The target is a TRAP transporter solute receptor of the DctP family, from Pseudomonadota.

Target sequence: MTRTLTGAGAIGIAAVFAAGALHAQDETHTINIQTAVPNSSLYFKLTEDFAERAEAMSGGRLQIEVLPDGAEVSAFEILDAVSNGVIDAGYAWPHYWSGKHSAFVLFSNVPASTGMDQPSLMSWYYAGEGRELYTELVQEVMGLDVVPFLVQPMGPDPLGWFSRPFESMEEFRSIKYRAPPGIAGQTYNAMGVPAVAMPGGDIVPSAQRGTIDAAEWIGPADDKNLGLSNIWEYYYLQGLHQQTDVGELLINGALWEGLPDDLKAIIETAALANVAMTNATNLHENALAVRDYEEQGINVLDTPEEYYDLFIEAQNEVVQDYIDGDEFFARVYNSQADFAEMVYPYHSRVIALQSAVVNGAAEVRGETKE

Starting minibinder: MEAELFEKLLEMIETDYALTEEGAKEFHEIAIDLDPEDYVEIMQLYEKKQKEKGVFGAPAEFYI

Predicted complex (target, then binder):
């Protein structure tokens, strides 16, 4: 029931409901978010957390439904479907659109040569040039009527699950390995690793048929949801191919423009809260999953040292082709590299050394690494 | 047999058929069965053709 200030109406009704007293009713705005993930995914649940928070903050003026992959459109179609108004909103990853424009990959799967890690990427996006550049990519370069929000930082992606262990790159080159296509998959192929691209739903069936001997996915917690721990028992924790990943919300532009300013602010705030909740959740859930794997007898391994320099060298060559091939890609890449260079003296000296503190504390408590 | 499959994949690349939606699927279905060394070679040639045509990346569904 909405209060009115029309006390001067001489209406004779103490409740201001004489015949024409109006109940100012808040308009309800319904938003359907189609995701690119199954409803069992951690990231589906985190998208529901976004929705519930926005609904609560709006006092029910926003009503947001979250739908699993394939409910309205396929995951690959989400960007176009949002732009065309076929769906109100989408949850997916910027690198899904790398086939439409190469620069999309830089907003989730950033090359190592930039010097970016996950915290630096999110800082570049919100405090640096990133959000403006992504808006330009989506709305001007691609001409799409979409408002994007980066909401769910994740990564680094492990090297992944293997049917047998390897101790050298020569051995790895004999293992058919599922990796993302694009910069990640191209880098592995450039290293001589037979990187095979396939949809996520094909990974476990292909492994069971013997078509692939190894696969990566997203991280320890979601790799469990995909079923990789049920088919293979060797799990390498470090991969350089996707050190960063970021889930995004995509909102139809016309729908966004039709929202009252207070609801826009609520959505923007809920998106920032989703970043914070995702960071907290990822560390906790991935650590628990690794512990559970070790208790189950999964061989949780460190990636052999030979991998690192070879990967970086190969990726630098692949990325150079992208830089040479597209001026907008080059512009975004340089913006990221400049940002990383600016933060590196602080970031490297403070954040990157925190593991020494943790190890030192463990020694004081009488804990030892096995 | 492997040589015949490899030559078919090369022809698909040379004719640009491998870069079409249907051709990329057919190419991938054949290439996945190659021995590791041949697979790496043919994929490097495919990626080189993609660069020449300004086509980067693969369909997004391969990222999940």
């Amino acid at each position: 029931m909405t209060r009115t200030l029309t006390g001067a109406g001489a209406i004779g009704i103490a409740a201001v409901f004489a015949a024409g007293a109006l109940h100012a009713q808040d308009e309800t705005h319904t938003i359907n978010i189609q995701t690119a993930v199954p409803n069992s995914s951690l990231y589906f649940k985190l998208t529901e957390d976004f929705a519930e928070r926005a609904e609560a903050m709006s006092g029910g003026r926003l009503q947001i439904e979250v739908l699993p992959d394939g409910a309205e459109v396929s995951a690959f179609e989400i960007l176009d479907a949002v732009s065309n108004g076929v769906i109100d909103a989408g949850y997916a990853w910027p690198h899904y659109w790398s086939g439409k424009h190469s620069a999309f990959v830089l907003f989730s799967n950033v090359p190592a040569s930039t010097g970016m890690d996950q915290p630096s990427l999110m800082s570049w996006y919100y405090a640096g040039e990133g959000r403006e550049l992504y808006t330009e990519l989506v709305q001007e370069v691609m001409g799409l009527d979409v408002v994007p929000f980066l909401v769910q930082p994740m990564g680094p992606d492990p090297l992944g699950w293997f049917s047998r262990p390897f101790e050298s790159m020569e051995e790895f080159r004999s293992i058919k390995y599922r990796a993302p296509p694009g910069i990640a998959g191209q880098t592995y192929n450039a290293m001589g690793v037979p990187a095979v691209a396939m949809p996520g739903g094909d990974i476990v069936p292909s492994a069971q048929r013997g078509t692939i001997d190894a696969a990566e996915w997203i991280g320890p917690a979601d790799d469990k949801n995909l079923g990789l721990s049920n088919i293979w028992e060797y799990y390498y924790l470090q991969g350089l191919h996707q050190q960063t990943d970021v889930g995004e919300l995509l909102i139809n532009g016309a729908l966004w423009e039709g929202l009252p300013d207070d609801l826009k602010a609520i959505i923007e705030t809920a998106a920032l809260a989703n970043v914070a909740m995702t960071n907290a959740t990822n560390l906790h859930e991935n650590a628990l999953a690794v512990r559970d794997y070790e208790e189950q007898g999964i061989n949780v391994l460190d990636t052999p040292e030979e991998y690192y320099d070879l990967f970086i060298e190969a990726q630098n060559e692949v990325v150079q082709d992208y830089i040479d091939g597209d001026e907008f890609f080059a512009r975004v890449y340089n913006s990221q590299a400049d940002f990383a260079e600016m933060v590196y003296p602080y970031h490297s000296r403070v954040i990157a050394l925190q593991s020494a503190v943790v190890n030192g504390a463990a020694e004081v408590r009488g804990e030892t690494k096995e | 047999m492997e040589a015949e499959l490899f030559e078919k994949l090369l022809e698909m690349i040379e004719t640009d058929y491998a870069l079409t939606e249907e051709g990329a699927k057919e190419f991938h279905e054949i290439a996945i069965d190659l021995d590791p060394e041949d697979y790496v070679e043919i994929m490097q040639l495919y990626e080189k053709k993609q660069k020449e045509k300004g086509v980067f990346g693969a369909p997004a569904e391969f990222y999940i």

All structures and effects on binding described here are computed predictions, and none has been tested by experiment.

## Candidate 1: positions 56 and 57

F56→L/G57→E alters the binder's C-terminal loop, where F56 rests on target Y322 and G57 only grazes the surface. The modelled interaction is essentially unchanged, and the starting design remains the parent sequence. L56 keeps the Y322 contact and adds backbone hydrogen bonds to target Q186 and Y322, while E57 lies against target S98 and G99. Extra contacts need not bring a net gain.

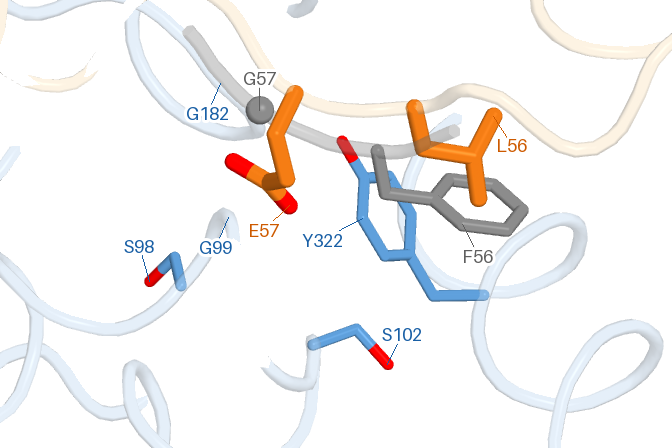
F56→L/G57→E near target S98, G99 and Y322, with old side chains in gray, new ones in orange and target residues in blue. Dashes in these pictures mark polar contacts in a single prediction; a bond that most other predictions lack is treated as absent in the text.

## Candidate 2: position 64

I64→N changes the binder's last residue, which lightly brushes target M198 and P199. The modelled interaction gets stronger, and this becomes the parent sequence. N64 hydrogen-bonds to target D157, R178 and E216 and to the backbone of W217, against which it also packs. Its own backbone bonds to target H95 and Y96. An amide can both donate and accept hydrogen bonds, which probably suits this pocket of mixed charges.

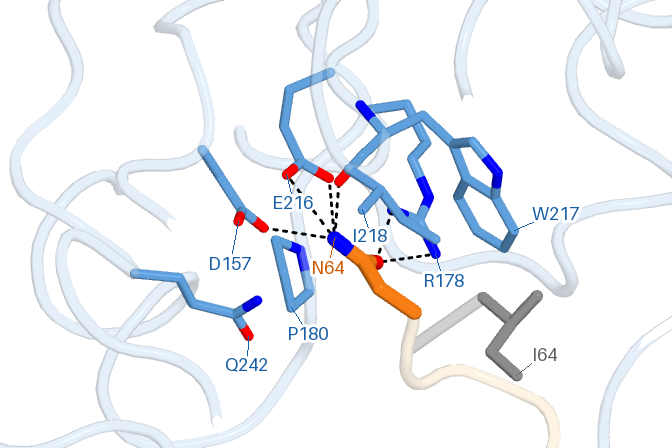
I64→N among target D157, R178, E216 and W217.

## Candidate 3: positions 28 and 47

In H28→Y/E47→Y, the helix 2 histidine is by now scarcely touching target A197, while the helix 3 glutamate packs on target Q186 and hydrogen-bonds to N189. The pair strengthens the modelled interaction and is carried forward. Y28 settles on A197, and Y47 lies across Q186 and N189. Broad rings may cover these surfaces better, though the credit cannot be divided between them.

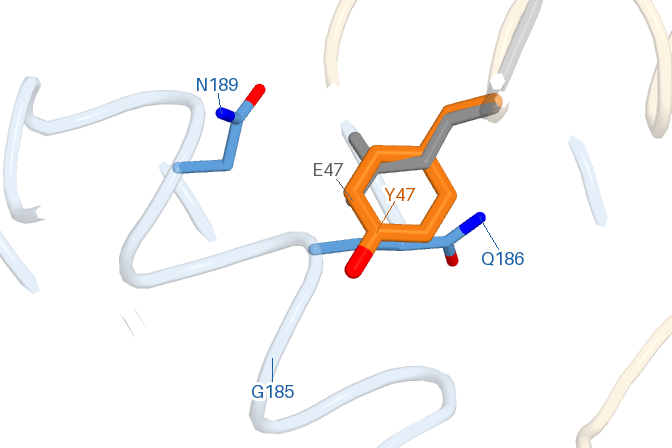
E47→Y beside target G185, Q186 and N189.

## Candidate 4: position 62

F62→M replaces a loop phenylalanine that packs against target P181, A197, M198 and P199 and bonds through its backbone to R178. The modelled interaction gets weaker, so the parent sequence stands. The binder shifts, leaving M62 on target F76 and P181 without the R178 bond. In this sequence, the rigid ring may help hold the loop in place.

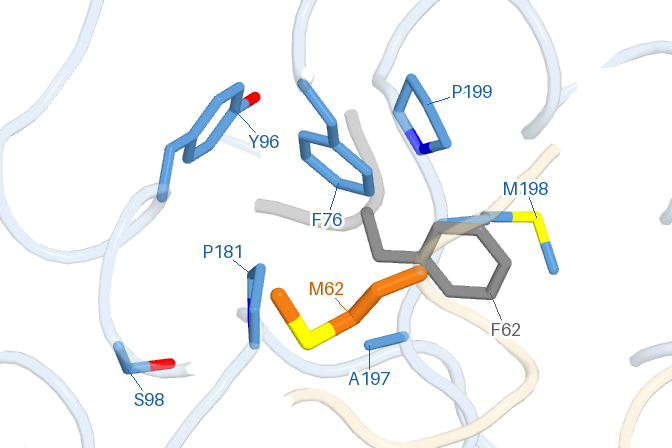
F62→M with target F76, P181 and A197 to P199.

## Candidate 5: position 33

D33→E lengthens an acidic side chain in helix 2 that hardly reaches target K176 and T211. The modelled interaction holds steady, and the substitution is not kept. E33 is just as peripheral, and the extra methylene yields no salt bridge to the lysine.

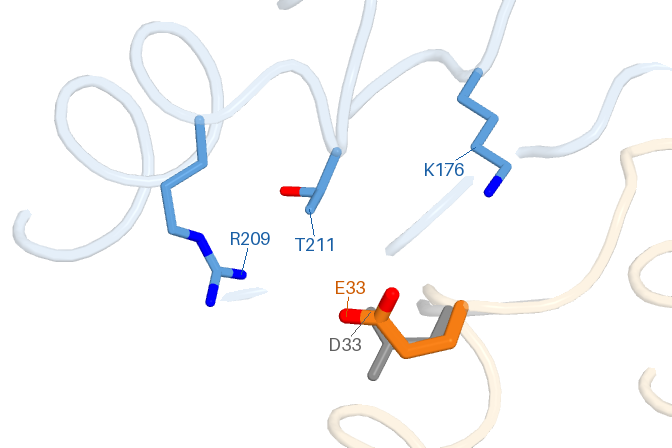
D33→E near target K176, R209 and T211.

## Candidate 6: position 64

N64→I restores the original terminal residue in place of the asparagine bonded to target D157, R178 and E216. The result is a weaker modelled interaction, and N64 stays. The pose moves, and I64 makes only glancing contact with target F76 and P199. A hydrocarbon side chain cannot reproduce the amide's hydrogen bonds, which likely explains the loss.

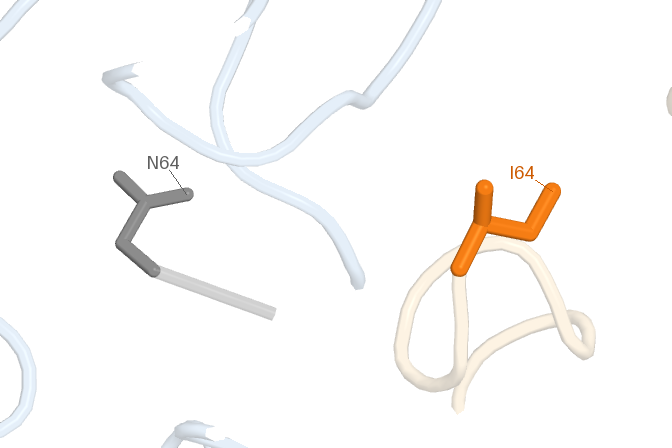
N64→I, with the old binder laid onto the new pose and no target residue close enough to draw.

## Candidate 7: position 28

Y28→S removes the ring that rests on target A197. The modelled interaction weakens, and the parent sequence is retained. S28 finds no lasting partner, and the binder shifts, with its P36 leaving target K176 and its A58 leaving target P181. Serine is probably too short to support helix 2 against this surface.

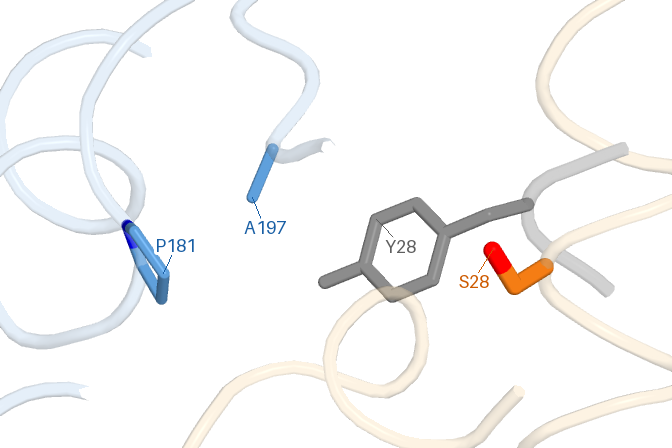
Y28→S near target P181 and A197.

## Candidate 8: positions 40 and 47

V40→F/Y47→N changes helix 3 in two places. V40 sits against target G192 and P194, with a backbone bond to N189, and Y47 covers target Q186 and N189. The modelled interaction becomes far weaker, and both substitutions are dropped. No reliable bound arrangement emerges. Phenylalanine may crowd a snug site, or asparagine may give up needed packing, but the two effects cannot be separated.

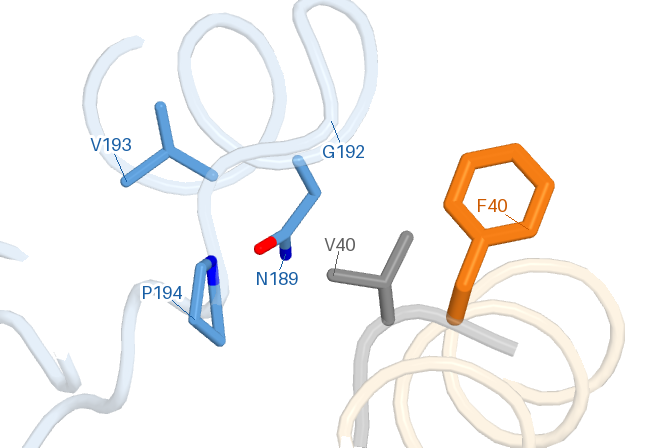
V40→F beside target N189, G192, V193 and P194.

## Candidate 9: positions 34, 44 and 61

L34→Q/Q44→L/E61→L spans much of the interface. The backbone of L34 bonds to target K176, Q44 skims target N189, and E61 lies on target F76 and P199. This candidate has a much weaker modelled interaction and is set aside. L61 reaches target F76, Y96, S98, G99 and P181, but L44 remains marginal, and the binder's backbone loses its bonds to K176 at both positions 32 and 34. Loosening that attachment may outweigh the new packing, although no single substitution can be blamed.

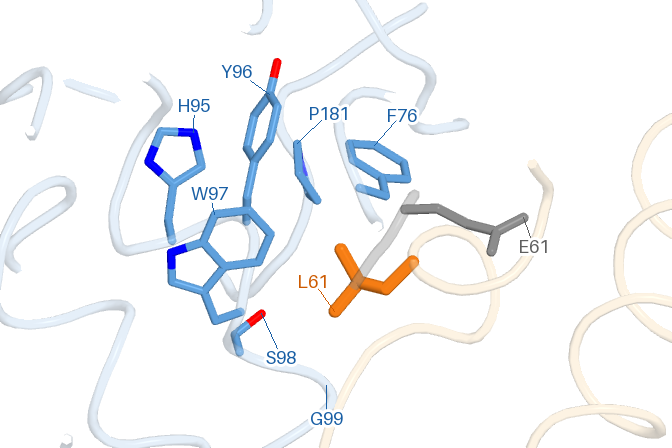
E61→L near target F76, Y96, S98, G99 and P181, with the old binder laid onto the new pose.

## Candidate 10: position 62

F62→E puts a carboxylate where the ring meets target P181, A197, M198 and P199. The modelled interaction weakens sharply, and F62 stays. The binder has no dependable placement, so new contacts cannot be read. A likely reason is the cost of stripping water from a charge on a nonpolar patch.

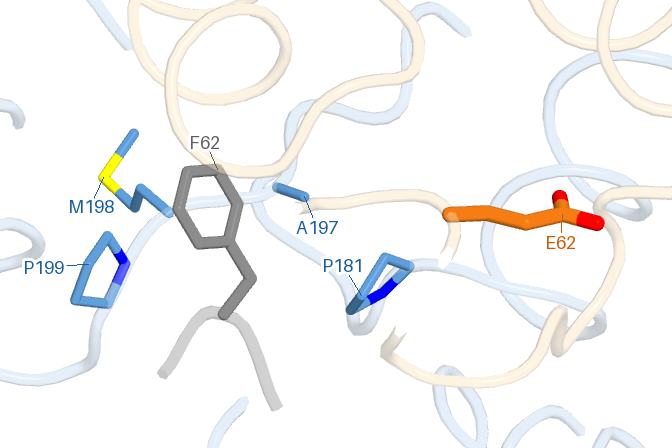
F62→E by target P181 and A197 to P199, with the variant laid onto the parent's pose.

## Candidate 11: position 39

Y39→I shrinks a helix 3 residue that lies along target P194, A195 and V196 and hydrogen-bonds to the A195 backbone. The modelled interaction gets stronger, making this the new parent sequence. I39 packs on target K176 and P194, while binder Y28 gains target V196 and binder Y47 gains target G185. The compact side chain may let both helices seat better, repaying the lost hydrogen bond.

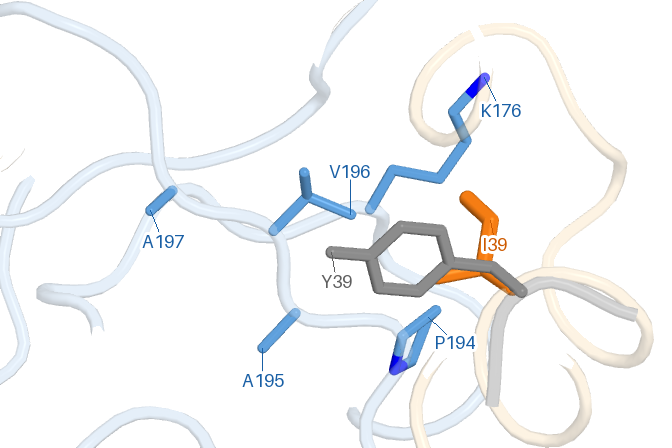
Y39→I beside target K176 and P194 to A197.

## Candidate 12: positions 28, 44 and 60

Y28→I/Q44→M/A60→M replaces the tyrosine on target V196 and A197, the glutamine at the edge of target N189, and the loop alanine on target F76. A far weaker modelled interaction follows, with no trustworthy pose, and the parent sequence is kept. Losing the ring at 28 would fit the serine result, but either methionine could also contribute.

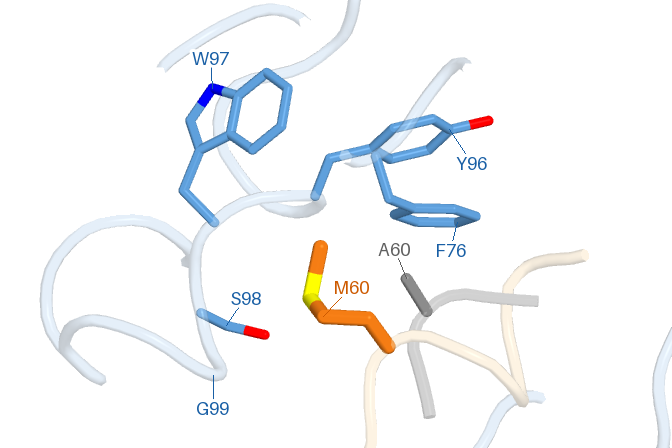
A60→M near target F76, Y96 and S98.

## Candidate 13: positions 47, 62 and 64

Y47→K/F62→E/N64→I alters the tyrosine on target G185, Q186 and N189, the phenylalanine on the P181 patch, and the asparagine bonded to target R178 and E216. The modelled interaction is much weaker, and none is adopted. K47 forms a salt bridge with target D321, but E62 lies almost clear of the surface and I64 moves to target F76, H95 and Y96. Both loop substitutions were unfavorable alone, and the salt bridge apparently cannot compensate.

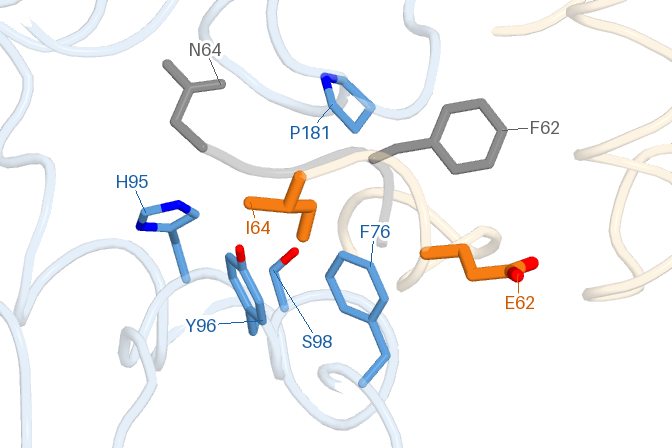
N64→I and F62→E near target F76, H95, Y96 and P181, with the old binder laid onto the new pose.

## Candidate 14: position 64

N64→I now appears alone in the parent sequence carrying I39, where N64 bonds to target Y96, R178, E216 and W217. The modelled interaction gets weaker, and asparagine is retained. This time I64 packs against target W93, W217 and I218, but the hydrogen bonds are gone. Even when it finds nonpolar neighbors, isoleucine seems a poor substitute for the polar network.

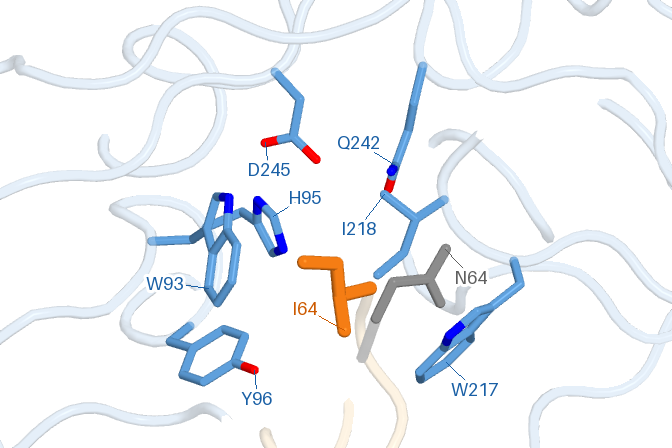
N64→I among target W93, W217 and I218.

## Candidate 15: position 32

I32→V trims a helix 2 residue that touches target K176, V196, T211 and I212. There is no appreciable change in the modelled interaction, and I32 stays. V32 preserves the backbone bond to K176 and packs on target V196, M198 and T211. Either branched side chain appears adequate.

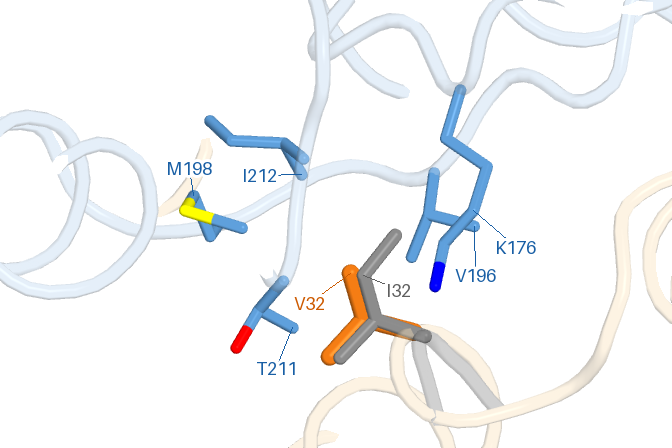
I32→V with target K176, V196, M198, T211 and I212.

## Candidate 16: position 60

A60→Q extends the small loop residue resting on target F76. The modelled interaction stays about level, so the parent sequence is unchanged. Q60 packs on target A75 and F76 and hydrogen-bonds to S74 and the F76 backbone. These bonds may merely replace ones that the groups would make with water.

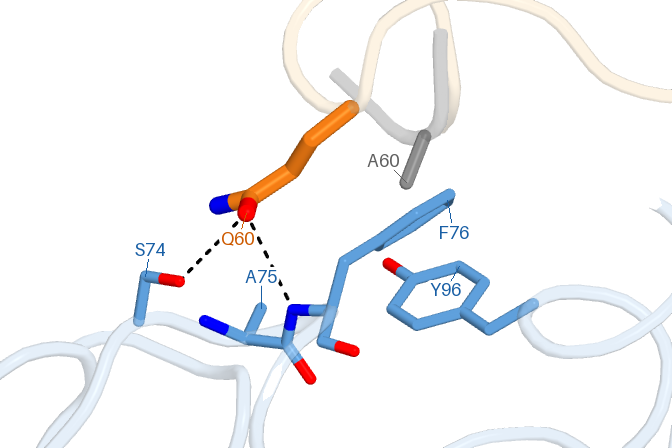
A60→Q beside target S74, A75 and F76.

## Candidate 17: positions 43, 44 and 62

M43→N/Q44→S/F62→M combines helix and loop changes. M43 rests on target V196, Q44 barely meets target N189, and F62 covers target P181 and A197 to P199. The modelled interaction gets stronger, and all three are carried forward. N43 and S44 both hydrogen-bond to N189, and N43 also bonds to the target's A195 backbone. M62 now keeps the contacts that phenylalanine made, including the backbone bond to target R178. Since F62→M alone was unfavorable in an earlier parent, its fit probably depends on context. The new polar bonds may steady the pose, but their contribution is not isolated.

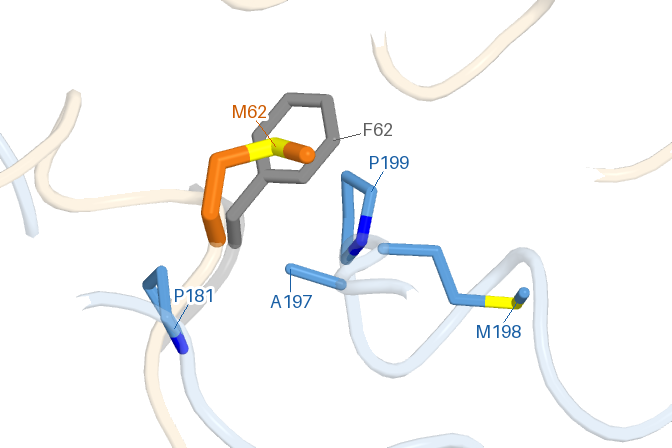
F62→M against target P181, A197, M198 and P199.

## What the predictions favor

Candidate 17 is the best design overall, with a confidently modelled interface and a predicted interaction far stronger than that of the start. It carries H28→Y/Y39→I/M43→N/Q44→S/E47→Y/F62→M/I64→N.

Final sequence: MEAELFEKLLEMIETDYALTEEGAKEFYEIAIDLDPEDIVEINSLYYKKQKEKGVFGAPAEMYN

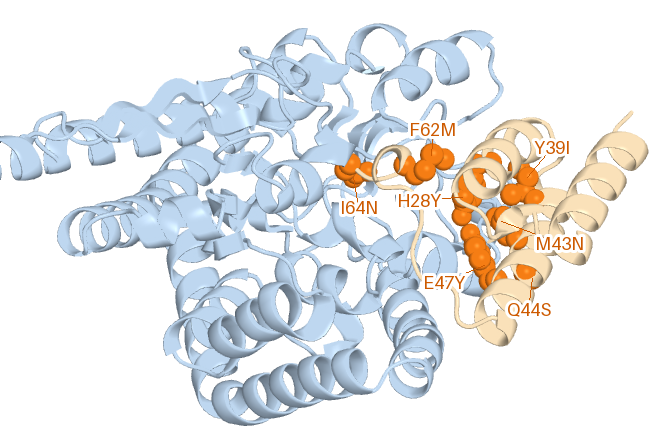
The final complex, with the target in pale blue, the binder in pale orange and side chains that differ from the start as orange spheres.

In the binder's C-terminal loop, the predictions favor asparagine at 64, hydrogen-bonded among target D157, R178, E216 and W217. Position 62 calls for a sizeable nonpolar side chain over target P181 and A197 to P199, either phenylalanine or, in the final context, methionine.

Around helix 2, they favor tyrosine at 28 against target V196 and A197, isoleucine or valine at 32, and intact backbone bonds from 32 and 34 to target K176. In helix 3, isoleucine is preferred to tyrosine at 39, beside target P194. The best design also has valine at 40, small polar residues at 43 and 44 facing target N189, and tyrosine at 47 over target Q186, though these positions were only varied in combinations. Binder F56 and K51 complete the interface at target Y322 and D321, and the substitutions tried at 33, 56, 57 and 60 offer no clear gain.

The predictions argue against glutamate at 62, isoleucine at 64, serine at 28, and phenylalanine at 40 paired with asparagine at 47. They favor preserving the main attachments over adding contacts at the edges.